# Substitutions in a nanobody against a cystatin domain-containing protein

The target, a cystatin domain-containing protein from Cyprinoidei (possibly one domain of it): MTEVAGVCGVVAWTKVKPVTLEVIKICIEVRPQIEKMKEDNWKIYIPVVYSQIVKGMNYVVKVLVDEHGDGVCVHAMIKLPCNGGELSVTGIQFHKKFDDPLIHF

The starting nanobody, numbered sequentially along its chain: AVQLQASGGGFVQPGGSLRLSCAASGFTGEIVFMGWFRQAPGKEREFVSAIILSLDKTYYADSVKGRFTISRDNSKNTVYLQMNSLRAEDTATYYCAAIGDDPSSSQRPGFYWGQGTQVTVSS

All structures and outcomes here are predictions drawn from modelled interfaces, not measurements.

1. The first design combined I52L, I99V, P109A and F111W, and scored far below the starting nanobody, which remained the working design. In the binder's CDR3, I99 had rested against target V48, V49 and F98, P109 against target V16, and F111 against target V49, K62, F98 and D99. The variant could not be placed reliably, and no single substitution could be blamed.

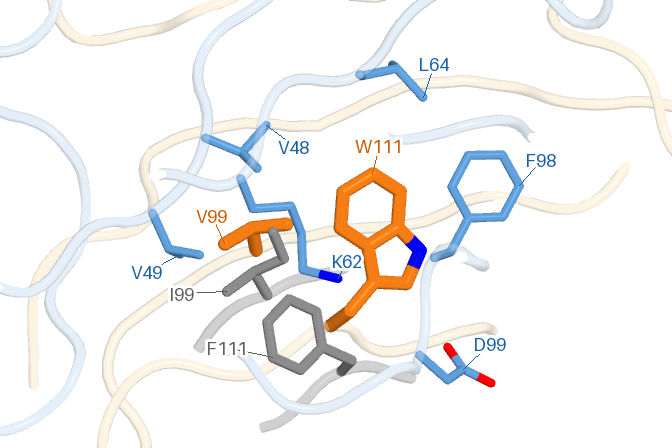
F111W and I99V near target V48, V49 and F98, with old side chains gray, new ones orange and target residues blue. In every panel, a dashed line is a polar contact in that particular model; the text follows the consensus of the predictions, so the two can differ.

2. With Y59G, P109A, F111Y and Y112I, the nanobody scored far below the working design. Glycine removed the CDR2 ring that had covered target I46, while the other substitutions altered CDR3 beside target V16 and F98. Lost hydrophobic contact may have contributed, but there was no dependable pose to show it.

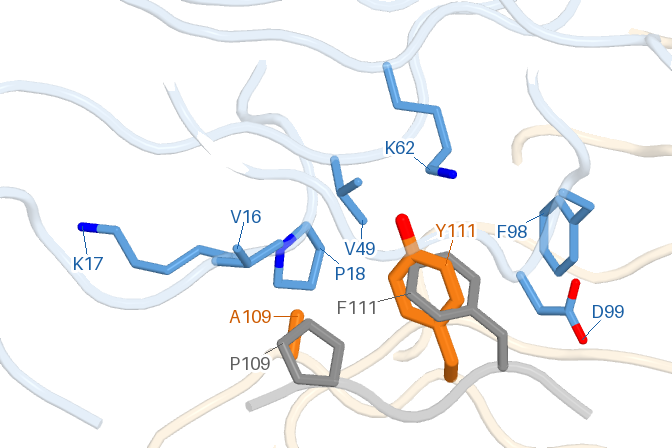
F111Y and P109A beside target V16, V49, F98 and D99.

3. Pairing S54T with F111E also scored far below the working design. Binder S54, in CDR2, had only grazed target V19, whereas F111 had lain among target V49, K62, F98 and D99. A carboxylate near target D99 could be repelled, although the variant's placement was too uncertain to confirm this.

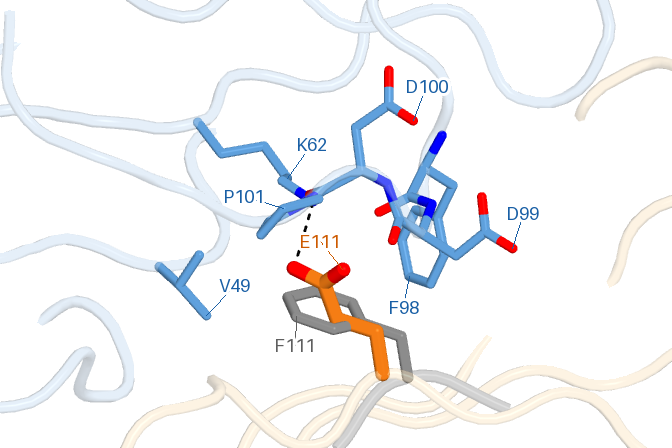
F111E with target V49, K62, F98, D99 and D100.

4. A design carrying I52T, S54N, Y59F and F111R scored below the working design. Binder R111 still met target F98 and hydrogen-bonded to the backbone of target G69, but left target V49, K62 and D99 as the nanobody shifted. Binder T52 made no lasting contact, while N54 and F59 behaved much like their predecessors.

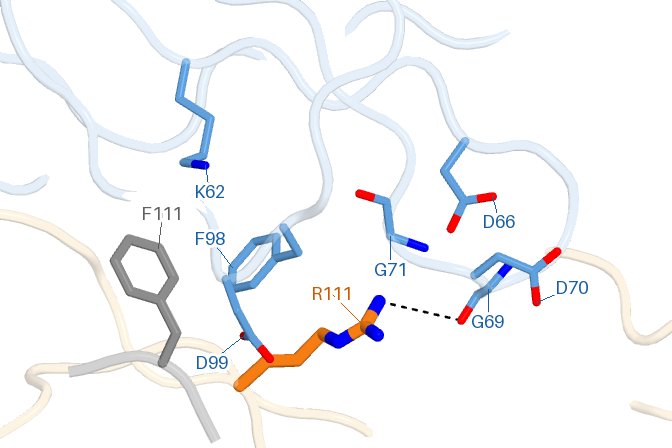
F111R with target K62, G69, F98 and D99.

5. Together, P109M and F111V scored below the working design. Methionine kept the contact with target V16, and valine retained target F98 and D99 without reaching V49 or K62. The binder's framework gained backbone hydrogen bonds to target G69 and E67, but its F37 lost target L64. These mixed changes did not reveal which substitution was costly.

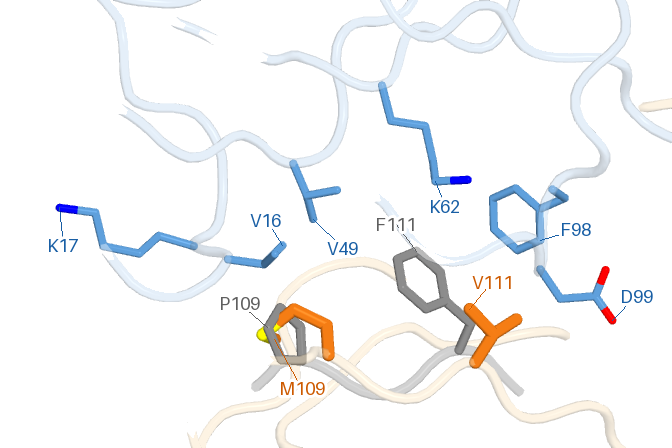
F111V and P109M near target V16, V49, F98 and D99.

6. I52L with R108G scored above the working design, and both were carried forward. In CDR2, I52 had only brushed target V19, I24, I46 and P47, whereas leucine settled against I46, perhaps because it branches farther from the backbone. Binder G108 made little contact, but its flexibility may have allowed the new hydrogen bond from the backbone of binder S105 to target K15. Either substitution could have supplied the gain.

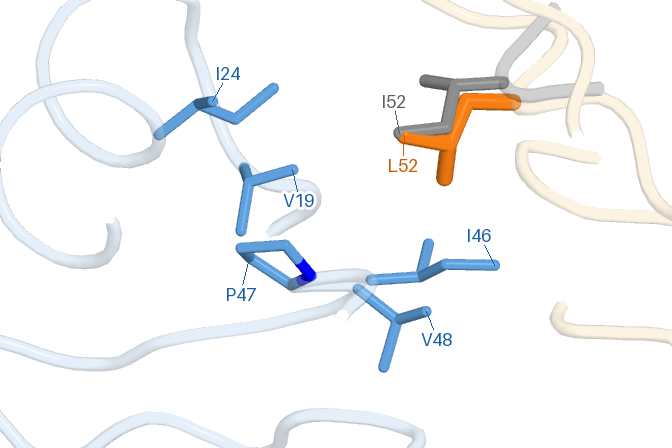
I52L among target V19, I24, I46, P47 and V48.

7. Next came F33L and I99Y, which scored far below the working design. In CDR1, F33 had pressed against target V48, L64 and F98, while leucine merely skimmed target I46 and V48. Binder Y99 added target K62 to its contacts, but binder F37 lost target L64 and binder A97 lost target F98. The pair probably disturbed the fit around this hydrophobic patch.

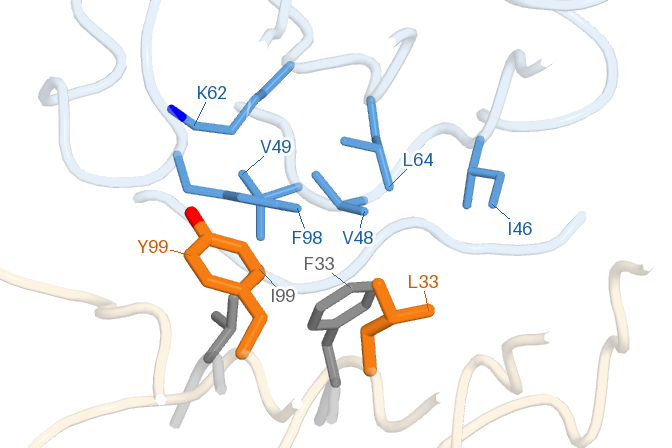
I99Y and F33L with target V48, V49, K62, L64 and F98.

8. The design with P103Y and P109D scored far below the working design. Binder Y103 exchanged a backbone hydrogen bond to target K15 for contact with target V16, which binder P109 had previously covered. Binder D109 found no steady partner, and the pose moved. Aspartate may suit this nonpolar spot poorly, and removing both prolines may have loosened CDR3.

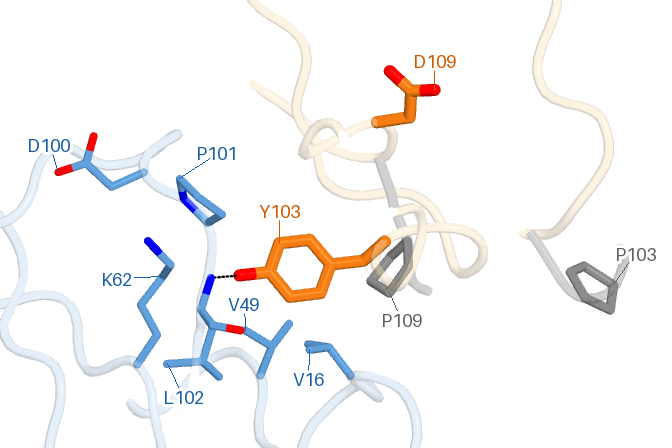
P103Y and P109D near target V16, V49 and K62, with the old binder laid onto the new pose.

9. On its own, F111A scored above the working design and was kept. Alanine retained target F98 and D99 while giving up target V49 and K62. Elsewhere, binder Q107 gained a backbone-to-backbone hydrogen bond with target V16, although binder I99 lost target V49 and binder S105 lost its bond to target K15. Despite its wider contacts, the ring may have kept CDR3 from settling comfortably.

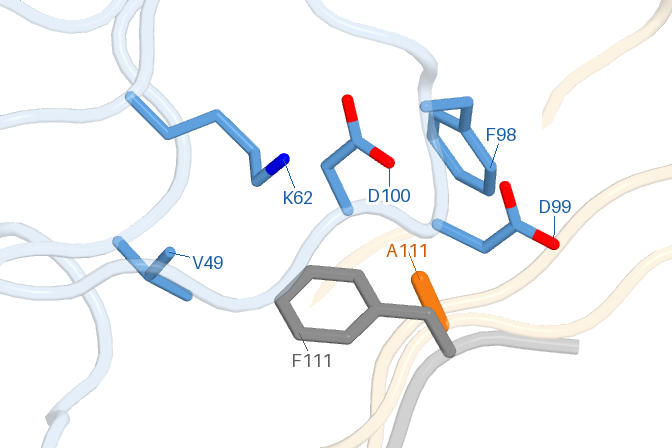
F111A beside target V49, K62, F98 and D99.

10. P109A alone scored about level with the working design, so proline stayed. Alanine still lay against target V16 and added a backbone hydrogen bond with it, while binder S105 regained its bond to target K15. The extra bonds may have been offset by the loss of proline's rigidity.

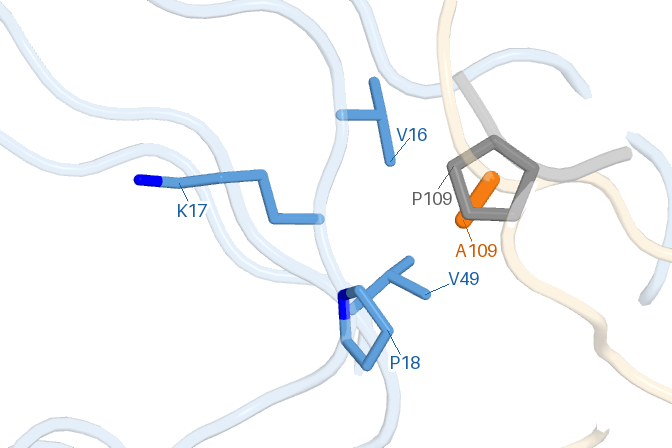
P109A with target V16, K17, P18 and V49.

11. The combination of S54I, D101E, S106P and Q107D scored above the working design and replaced it. Binder I54 nestled against target V19 and T20, where serine had made only glancing contact with the loop. The backbone of binder P106 hydrogen-bonded to target K15, binder D107 preserved the backbone bond with target V16, and binder E101 just reached target P18. Binder V32, F33 and P109 gained target V48, I46 and P18, respectively, while binder E44 lost a hydrogen bond to target G69. Added nonpolar contact and a stiffer CDR3 were both plausible causes.

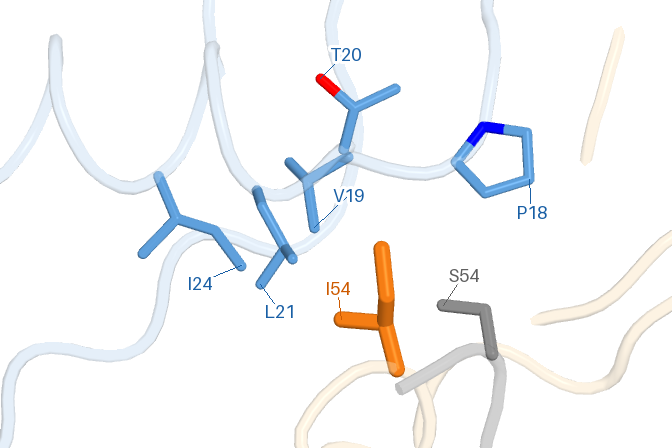
S54I beside target P18, V19, T20, L21 and I24.

12. Introducing I54V and P106S left the score about unchanged, and neither was adopted. Valine only brushed target P18 and V19, and serine lost the bond to target K15, while binder L52 picked up target V19. Neither the isoleucine nor the proline therefore seemed essential.

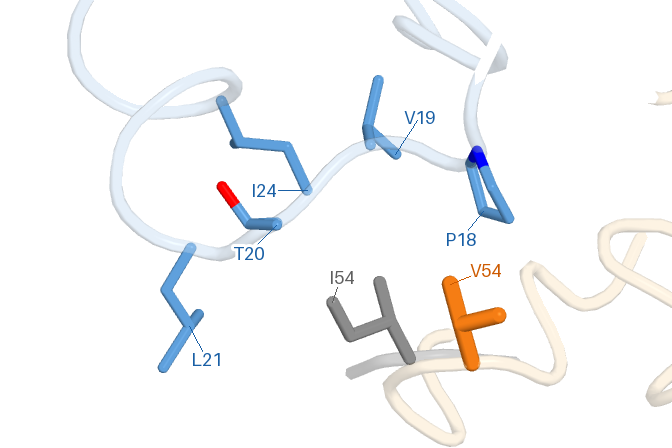
I54V with target P18, V19 and T20.

13. The single substitution I54W scored below the working design. Tryptophan lost target T20 and scarcely met V19, and binder V32, F33 and L55 lost target V48, I46 and I24, respectively. The indole was probably too bulky to lie here without unsettling its neighbours.

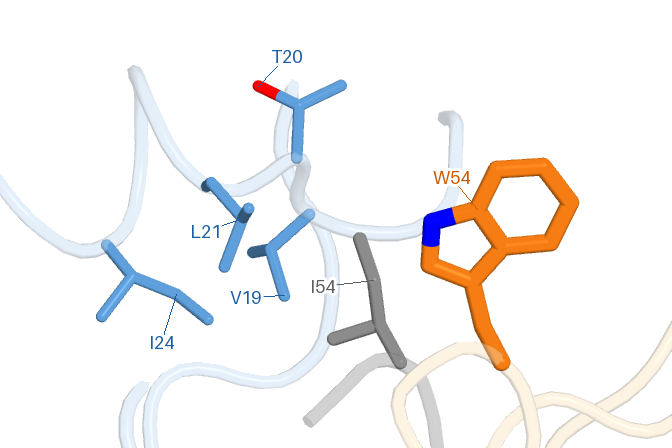
I54W near target V19, T20, L21 and I24.

14. Y59L, A98I, E101K and A111Y together scored far below the working design. They removed the aromatic ring over target I46, reversed a charge near target P18 and enlarged both alanines beside target F98. Crowding around that phenylalanine was possible, but no trustworthy pose emerged to support the idea.

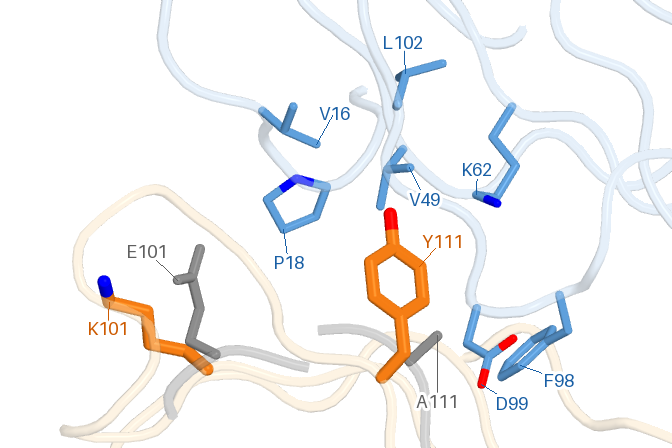
A111Y and E101K with target P18, V49, K62, F98 and D99.

15. With V32K, A98R, I99L and D107E, the design scored far below the working design. Binder V32 had touched target P18 and V48, and binder I99 had sat against target V48 and F98. Long, charged side chains at binder positions 32 and 98 may have been hard to accommodate on this nonpolar surface, though the new contacts could not be modelled reliably.

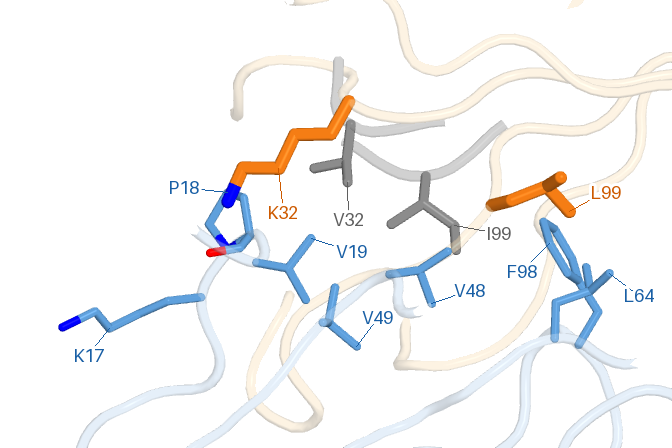
V32K and I99L near target P18, V48 and F98, with the variant laid onto the earlier design's pose.

16. Tested alone, I54V scored on a par with the working design and was not retained. Valine again sat loosely by target P18 and V19, and binder V32 lost target V48. Binder L52 gained target V19 and V48, suggesting that it could compensate for a slightly smaller neighbour.

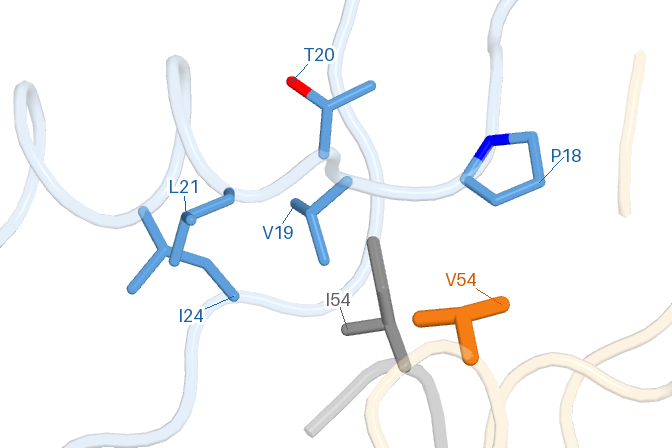
I54V beside target P18, V19, T20, L21 and I24.

17. L52H scored about the same as the working design, which kept its leucine. Histidine maintained contact with target I46 and hydrogen-bonded to the backbone of target P47, and binder E101 closed on target P18. Binder I54, however, lost its close fit with target V19 and T20, so gains and losses may have cancelled.

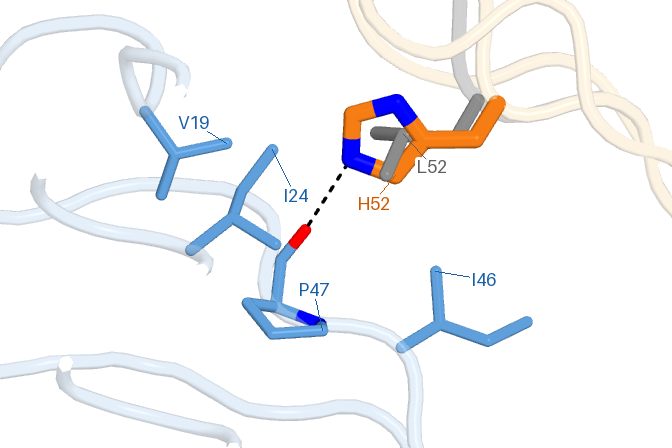
L52H among target V19, I24, I46 and P47.

18. A design combining A50F, I54L, E101M and P109R scored far below the working design. In a shifted pose, binder F50 took over target L64 and F98 from binder F33. Binder R109 left target V16, K17, P18 and V49 for target P101, binder M101 moved onto target V16 to P18, and binder L54 had no stable contact. The new contacts apparently did not make up for those displaced.

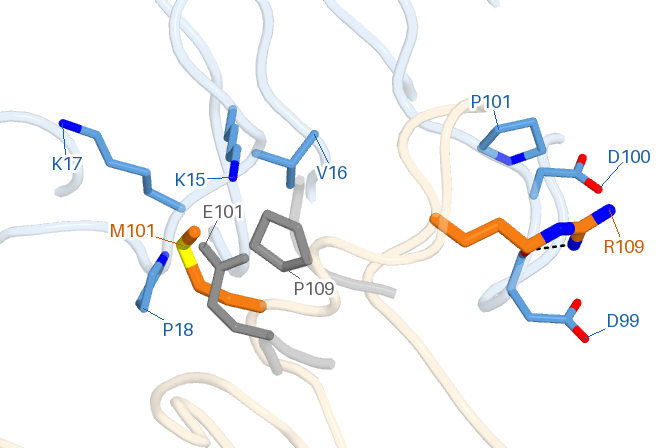
P109R and E101M near target V16, K17, P18 and P101, with the old binder laid onto the new pose.

19. Y59F scored roughly even with the working design, and tyrosine stayed. Both rings rested on target I46, suggesting that the hydroxyl contributed little at this CDR2 position.

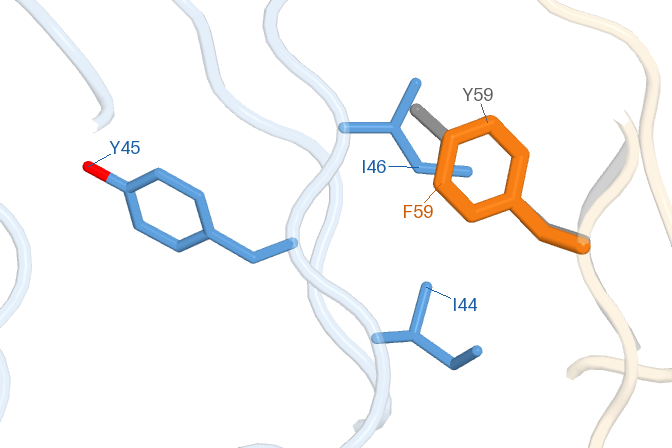
Y59F beside target I44, Y45 and I46.

The best overall was design 11, which carried I52L, S54I, D101E, S106P, Q107D, R108G and F111A. It scored far above the starting nanobody, and its interface was predicted with confidence.

Its sequence: AVQLQASGGGFVQPGGSLRLSCAASGFTGEIVFMGWFRQAPGKEREFVSAILLILDKTYYADSVKGRFTISRDNSKNTVYLQMNSLRAEDTATYYCAAIGEDPSSPDGPGAYWGQGTQVTVSS

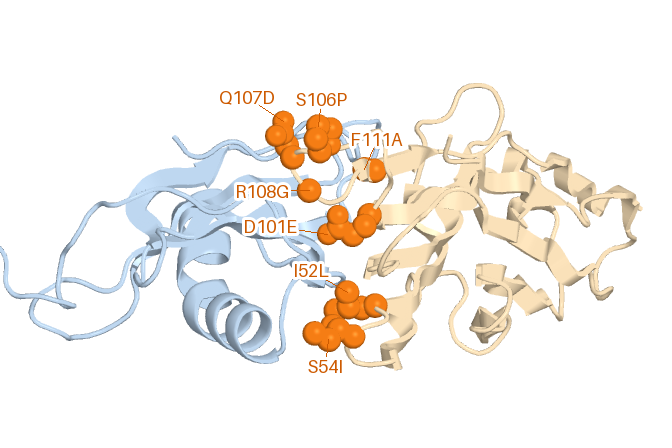
The whole final complex, with the target pale blue, the binder pale orange and side chains that differ from the start as orange spheres.

The predictions favored a binder that covered the target's hydrophobic strands and neighbouring F98 with nonpolar side chains. Binder F33 spanned target I46, V48, L64 and F98, supported by binder V32, A97 and I99 and by framework F37, F47 and W113. Over target I46, binder position 59 accepted tyrosine or phenylalanine, and position 52 leucine or histidine. Binder position 54 suited isoleucine or valine beside target V19. The clearest isolated gain came from alanine in place of phenylalanine at binder position 111, next to target F98 and D99.

Around this core, the favored model had backbone hydrogen bonds from binder P106, D107 and R45 to target K15, V16 and G69, respectively, and a salt bridge from binder D62 to target K43. Proline or alanine served at binder position 109 against target V16. The predictions argued against tryptophan at binder position 54. Less certainly, because these substitutions came only in combinations, they also disfavored shrinking binder F33, adding bulk around target F98, and placing charges at binder positions 32, 98, 109 or 111.